Mutating a minibinder against a Cupriavidus porin

The target is a porin from Cupriavidus.

Target sequence: MRRTQYAAAAAGALAFQIFGAHAQSAVTLYGLTDVFLGSVKNSGAPARTSVLNNGGMTTSYFGLRGREDLGAGMGAFFALESYLRMDSGSSGRFTGDPLFARGAYVGLDGDFGKIALGRNANPYFVSTLSFNAFRDSFTFSPMMLHTFIASGLGKPSIQGDTAWSNSVLYTTPSWGGLTGNVIYALGESPGHSGQGSYGANITYAGGKFSATLAAQYVAIAPLFNNGATTQKAIQAGISYDFVVTKLFAQYQYANSNNTLRDNTYSLGASTPVGAGNVLIAWAHTARSFTGTESQRRNTASVGYDYFLSKRTDVYINYMYDKVSGLATGNSFGLGIRHRF

Starting minibinder: KKKRKIKVSLTPEDIWLYFGGWGIKPSESDALRLGRTLAFRQFLDEVDDDDENADEILAVYERLYEKKKKKRIANGGDFFNPDLDEDEEEEFEE

Computed backbone of the complex, before any changes:
Amino acid sequence: MRRTQYAAAAAGALAFQIFGAHAQSAVTLYGLTDVFLGSVKNSGAPARTSVLNNGGMTTSYFGLRGREDLGAGMGAFFALESYLRMDSGSSGRFTGDPLFARGAYVGLDGDFGKIALGRNANPYFVSTLSFNAFRDSFTFSPMMLHTFIASGLGKPSIQGDTAWSNSVLYTTPSWGGLTGNVIYALGESPGHSGQGSYGANITYAGGKFSATLAAQYVAIAPLFNNGATTQKAIQAGISYDFVVTKLFAQYQYANSNNTLRDNTYSLGASTPVGAGNVLIAWAHTARSFTGTESQRRNTASVGYDYFLSKRTDVYINYMYDKVSGLATGNSFGLGIRHRF
Amino acid sequence: KKKRKIKVSLTPEDIWLYFGGWGIKPSESDALRLGRTLAFRQFLDEVDDDDENADEILAVYERLYEKKKKKRIANGGDFFNPDLDEDEEEEFEE
């Protein structure tokens, strides 16, 4: 009876052996490939780039994971996940990205919840992607663009990576739809051992309503007297499923070194149409430096994501992008995504 | 007296591939919306465009997918629970 559960965890794995009924870890190879043909120009970019590019809806990746049943409701697990660029075959999100930049962890689960050690996606990032219509699209989600991508504003609202190395992640059991996560990471910047980053979220999912609250503190080691970057951030998000459409709203505040402050607002909708969803999203960031507003950004996207099977979808997306004082940008993508 | 057997399958791998890239437990809302998309996809694959019962058959697909998704979510996202592997099915009289 439990063979189907272990088969789902197999990648490069030992075959289940009915006759040799030993407790063998099943290892699953899994991943996602996403390629789009597009024309991309963020606000203020010097030129329009027409591209065959990676990850219009999701950054392509592959991974290996497994779980060993230790008995008494407890298990050991691991995951290794590697980003790749489908347009070139290169590893990583960019040159120099670690091989397992998406995740590399080992841990235990049980009645206490789950604890994972290694390189873990941080809860703030997970809350961010969960409460917008384009989810973790770094190309076409206005919220992800404002929060994590440096283009347009010079610096994204959130400093540091979406996954943290040298980290411990604890996830609570689910209590009536409520789940909490806490993460701690030691700083790895040269010259400053012991500077750490930490964060937490709580997420409620009940019926048609979902909500999250997340916060994090990021410490980036100083470069001599050039100043360390320390950042505090807090985010709230809600979604409500009206059946005919699902609506999303998010708010985020980020404060870097008590001098650079961002307020970000986002709204979105996902509307089922046939075997797909029409997606719309908007984000607005007001950035101030030393108490004076210095920039505003407005970004809006619309798209249609159509499923050809349980594993394959095609999409068409458009994005408008405007930073105050810079030239308007717009982007378009037509792509295909396959999950294995 | 014509009967059509309508059968849907939603495995732990299906749910994991759709939501599990970040270890996120799906909400009931996520289940309903995924179910509608997959129901319509399967309907397009398995039912002729000109079937006189098309709307009623689509409703059966939607109901079965919603039921299957709710069962998996209600069990805390236990993707390895074999009691949840069985397909949902319903006979439809044409």

Every structure and binding outcome described here is computed, not measured.

The first trial, E28V+F40L, is predicted to bind far worse than the starting design, which remains the parent sequence. In the binder's second helix, Glu28 grazes target Gly207, while Phe40 rests against target Gly274 and Ala275. The variant cannot be placed reliably, so neither mutation can be singled out.

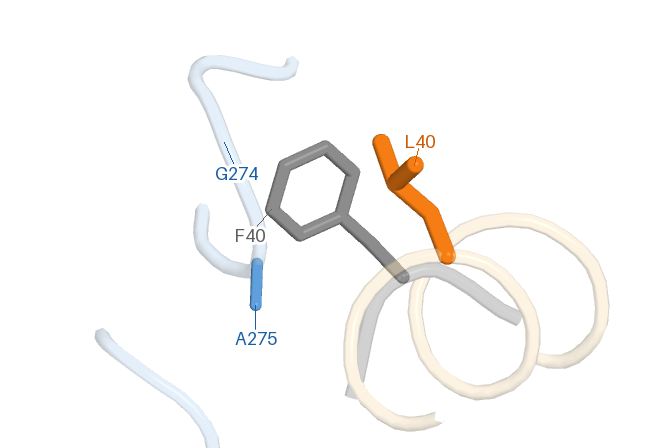
F40L beside target Gly274 and Ala275, with the old side chain gray, the new one orange and target residues blue. Only one of the repeated predictions is pictured each time, with dashes for its possible hydrogen bonds; only those that persist from model to model count as bonds in the text.

K25L+F40P also ranks far lower and is dropped. Lys25, in a binder loop, only brushes target Ser174. Proline at 40 may disrupt the second helix, since it cannot donate a backbone hydrogen bond, but the variant has no trustworthy model to support this.

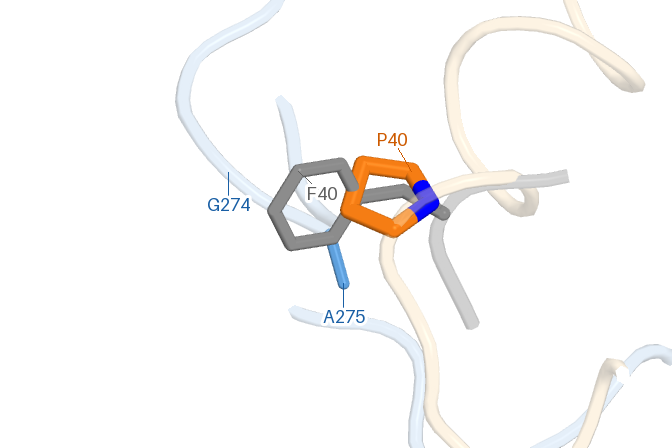
F40P with target Gly274 and Ala275.

F40M+E62Q is predicted to bind better and becomes the parent sequence. Binder Met40 keeps the contacts with target Gly274 and Ala275, and binder Arg33 adds hydrogen bonds to target Ser270 and Asn277. Flexible methionine may fit these small residues well, although the credit could belong to Gln62, in the binder's third helix, which has no lasting target contact.

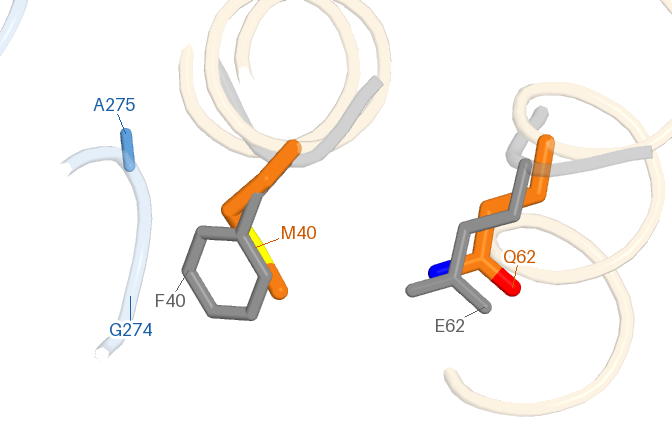
F40M+E62Q with target Gly274 and Ala275.

E13W+D30G is predicted to be very harmful and is discarded. In the binder's first helix, position 13 trades a salt bridge with target Arg311 for contact with target Thr28 and Tyr30. In the second, Gly30 loses aspartate's salt bridge to target Lys246, and binder Ser29 and Arg33 give up contacts with target Asp241. Losing two charge pairs is a plausible cause, and glycine may also loosen the helix.

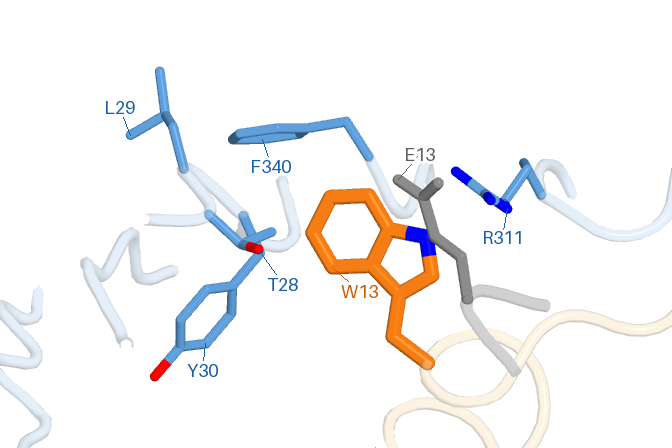
E13W with target Thr28, Tyr30 and Arg311.

S9T+L17F ranks lower, leaving the parent sequence in place. Thr9, in the binder's first strand, preserves the backbone hydrogen bond to target Lys310. In the first helix, Phe17 retains target Arg339 but loses leucine's contacts with target Arg311 and Phe340. The rigid ring may fit poorly, though its effect is not isolated.

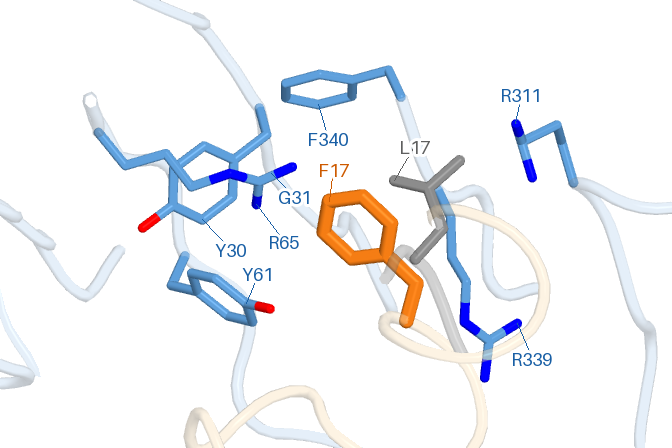
L17F with target Arg311, Arg339 and Phe340.

S9W is predicted to bind worse and is set aside. Binder Trp9 keeps the backbone hydrogen bond and also leans against target Lys310. These contacts do not explain the loss.

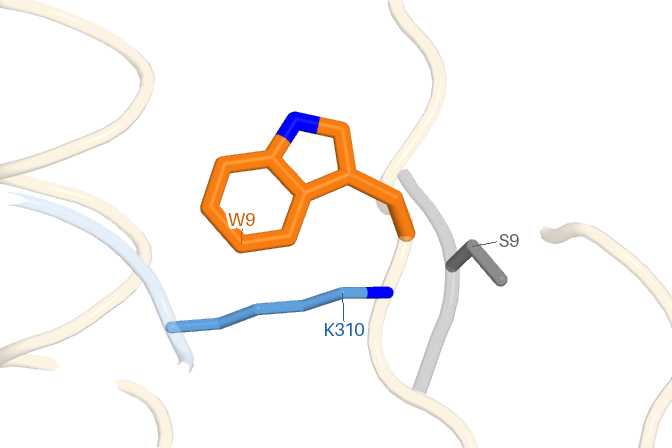
S9W with target Lys310.

Y18I+R36V ranks far lower and is not kept. Tyr18, in the binder's first helix, lies against target Phe307, and Arg36, in the second, skims target Val243. Both replacements branch close to the backbone, which helices tend to disfavor, but with no dependable model of the complex the cause stays uncertain.

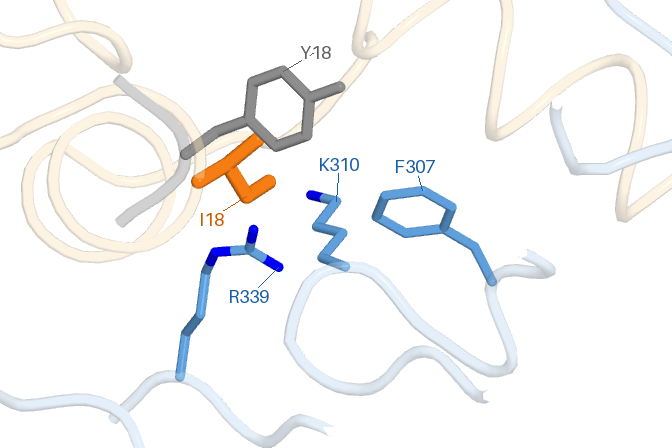
Y18I laid onto the earlier design's pose, with target Phe307, Lys310 and Arg339.

K69V is predicted to be helpful and joins the parent sequence. Neither lysine nor valine at this position in the binder's third helix holds on to the target, and binder Arg33 even loses its hydrogen bond to target Asn277. Any benefit is presumably indirect, perhaps through the binder's own fold.

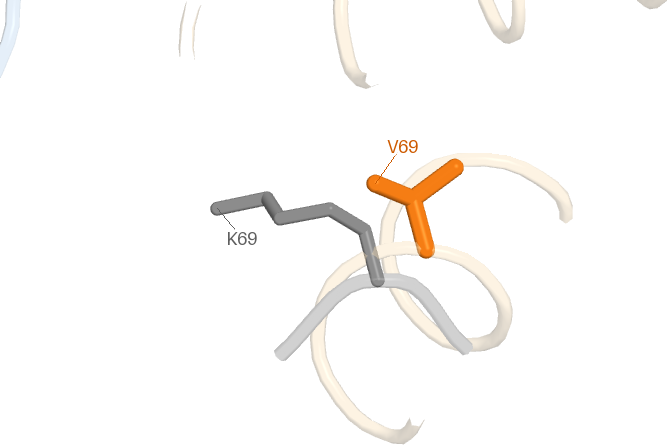
K69V, with no target residue near enough to draw.

W16F is predicted to be harmless, ranking about level, and is not adopted. In the binder's first helix, either ring meets target Tyr30 and Arg65, suggesting that the smaller one suffices. Binder Leu17 gains contact with target Tyr30, while binder Tyr18 loses target Lys310 and Arg339.

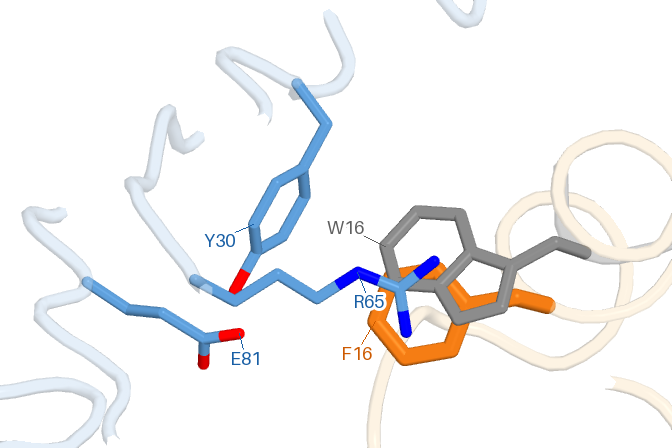
W16F with target Tyr30, Arg65 and Glu81.

W16F+D78N likewise ranks about the same, so the parent sequence stands. Binder Phe16 behaves as before. Position 78 lies in a binder loop with no persistent target contact, which may be why removing its charge matters little.

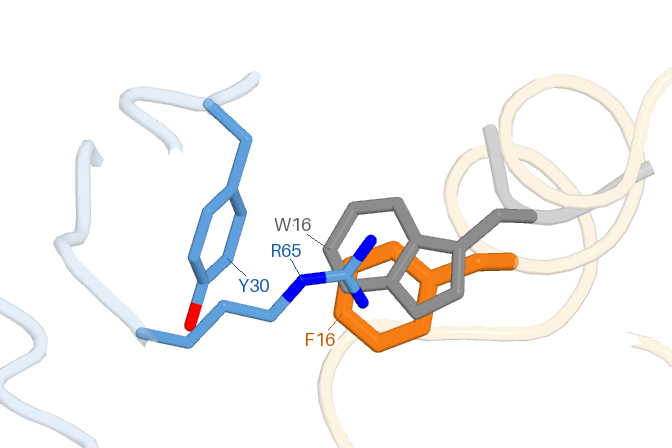
W16F with target Tyr30 and Arg65.

W16F+Y18A leaves predicted binding essentially unchanged and is not carried forward. Binder Phe16 keeps its partners, but Ala18 gives up tyrosine's contact with target Phe307 and its hydrogen bond to the backbone of target Lys310, and hardly reaches target Arg339. The ring thus appears dispensable, so its loss alone is unlikely to explain Y18I+R36V.

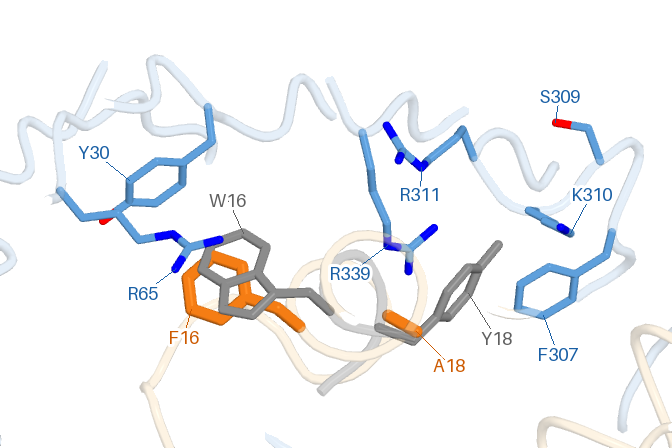
W16F+Y18A with target Tyr30, Arg65, Phe307, Lys310 and Arg339.

W16F+L38Y is predicted to bind better, and both mutations enter the parent sequence. Tyr38, in the binder's second helix, lies against target Lys310 as leucine did. Binder Arg41 gains contact with target Ser309, while binder Tyr18 again loses target Lys310 and Arg339. Since W16F alone is neutral, the gain points to Tyr38 in this setting, perhaps because its ring offers more surface to the lysine's long side chain.

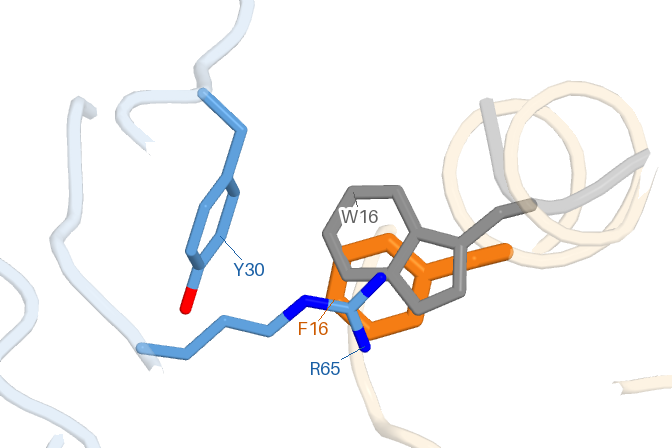
W16F with target Tyr30 and Arg65.

Y18L+D78N ranks about level and is left out. Binder Leu18 touches target Phe307 and Arg339, and Asn78 stays out of the interface. Binder Thr11 gains a hydrogen bond to target Arg311 and binder Glu13 pairs with target Arg65, while binder Leu17 loses several contacts. These changes may offset one another.

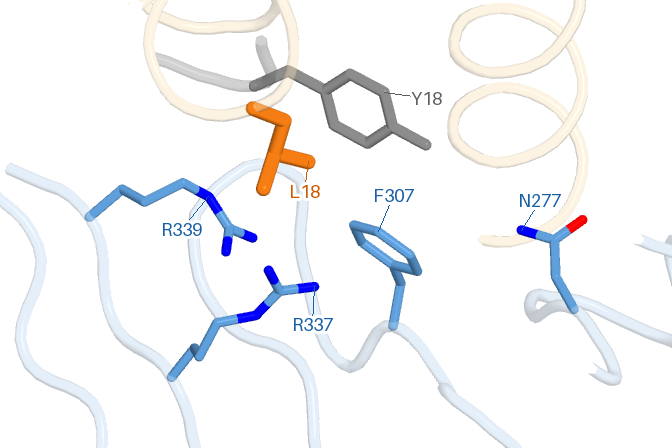
Y18L with target Phe307 and Arg339.

L10Y+P12A ranks higher and becomes the parent sequence. Tyr10, in a binder loop, only grazes target Lys310, as leucine did, and position 12 in the first helix makes no regular target contact. Elsewhere, binder Glu13, Tyr18 and Tyr38 pick up target Arg311, Arg339 and Phe307, respectively. The mutations may reposition the first helix, but their contributions cannot be separated.

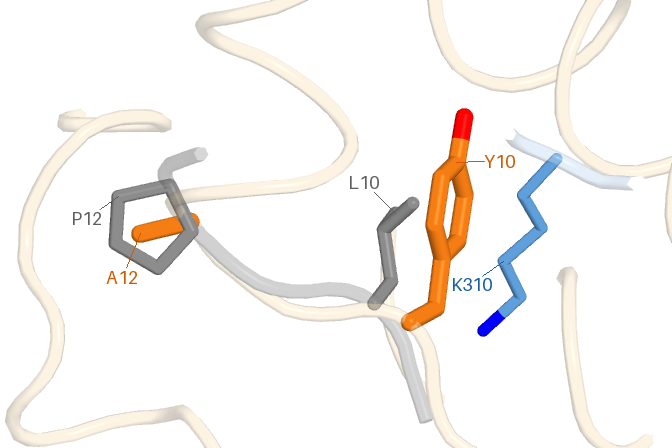
L10Y+P12A with target Lys310.

S29T is predicted to be neutral and is not retained. In the binder's second helix, threonine keeps serine's hydrogen bond to target Asp241 and adds close contact with it. The shared hydroxyl probably makes the two interchangeable.

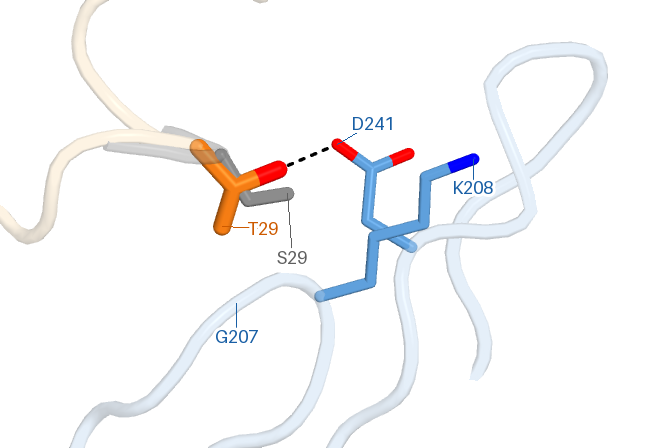
S29T with target Gly207, Lys208 and Asp241.

Y10K is predicted to bind worse, so the parent sequence keeps Tyr10. Binder Lys10 gains a backbone hydrogen bond to target Lys310, but binder Ser9 and Tyr38 lose hydrogen bonds to that residue, although Ser9 forms another. Binder Arg36 also loses a salt bridge with target Asp241. A positive charge beside target Lys310 and Arg311 may be unwelcome.

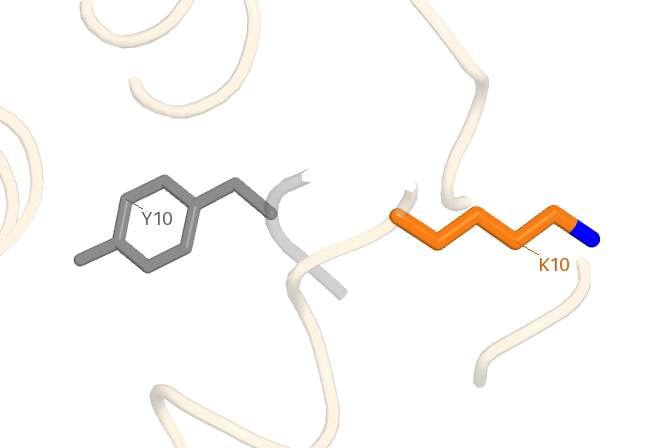
Y10K, with the old binder laid onto the new pose and no target residue near enough to draw.

F16W+Y38L, which restores two starting residues, ranks about the same and is not adopted. Binder Trp16 still meets target Tyr30 and Arg65. Binder Leu38 loses target Phe307 and the hydrogen bond to the backbone of target Lys310, but binder Tyr18 takes over that bond, and binder Ser29 gains one to target Lys246. This compensation suggests that the value of Tyr38 depends on the surrounding sequence.

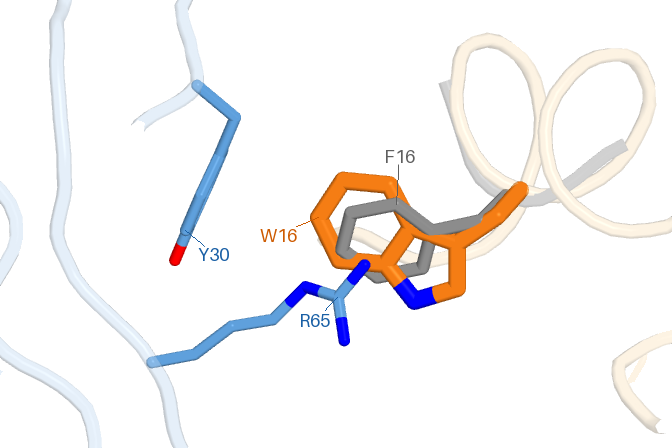
F16W with target Tyr30 and Arg65.

The best design overall carries L10Y+P12A+W16F+L38Y+F40M+E62Q+K69V. It is predicted to bind far better than the starting design, with a confidently modelled interface.

Final minibinder: KKKRKIKVSYTAEDIFLYFGGWGIKPSESDALRLGRTYAMRQFLDEVDDDDENADEILAVYQRLYEKKVKKRIANGGDFFNPDLDEDEEEEFEE

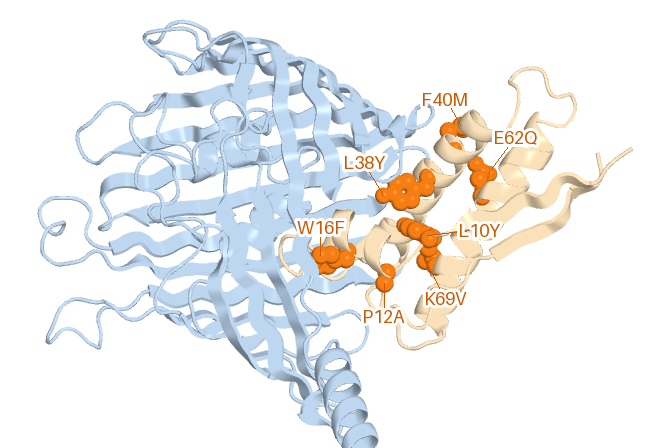
The final complex, with the target pale blue, the binder pale orange and side chains that differ from the start as orange spheres.

The predictions favor a binder that matches this porin's charges. Binder Glu13 and Asp14 supply acids for target Lys310 and Arg311, and binder Asp30 does so for target Lys246. Target Asp241 takes salt bridges from binder Arg33 and Arg36 and a hydrogen bond from serine or threonine at 29.

For close packing, the models favor phenylalanine or tryptophan at binder position 16 against target Tyr30 and Arg65, leucine at 17 against target Arg311, Arg339 and Phe340, and methionine at 40 over target Gly274 and Ala275. Tyrosine at 38 suits target Phe307 and Lys310, though leucine can serve, and position 18 accepts tyrosine, leucine or alanine.

Other modelled anchors are never mutated, so their importance is untested. Binder Trp22 nestles among target Arg102, Ala121, Phe125 and Leu129 and hydrogen bonds to target Asp136, while binder Arg41 hydrogen bonds to target Tyr306 and the backbone of target Phe307.

The predictions disfavor tryptophan at binder position 9 and lysine at 10. With less certainty, because the mutations come in pairs, they also disfavor removing the acids at 13 and 30, phenylalanine at 17, leucine or proline at 40, and isoleucine at 18 together with valine at 36.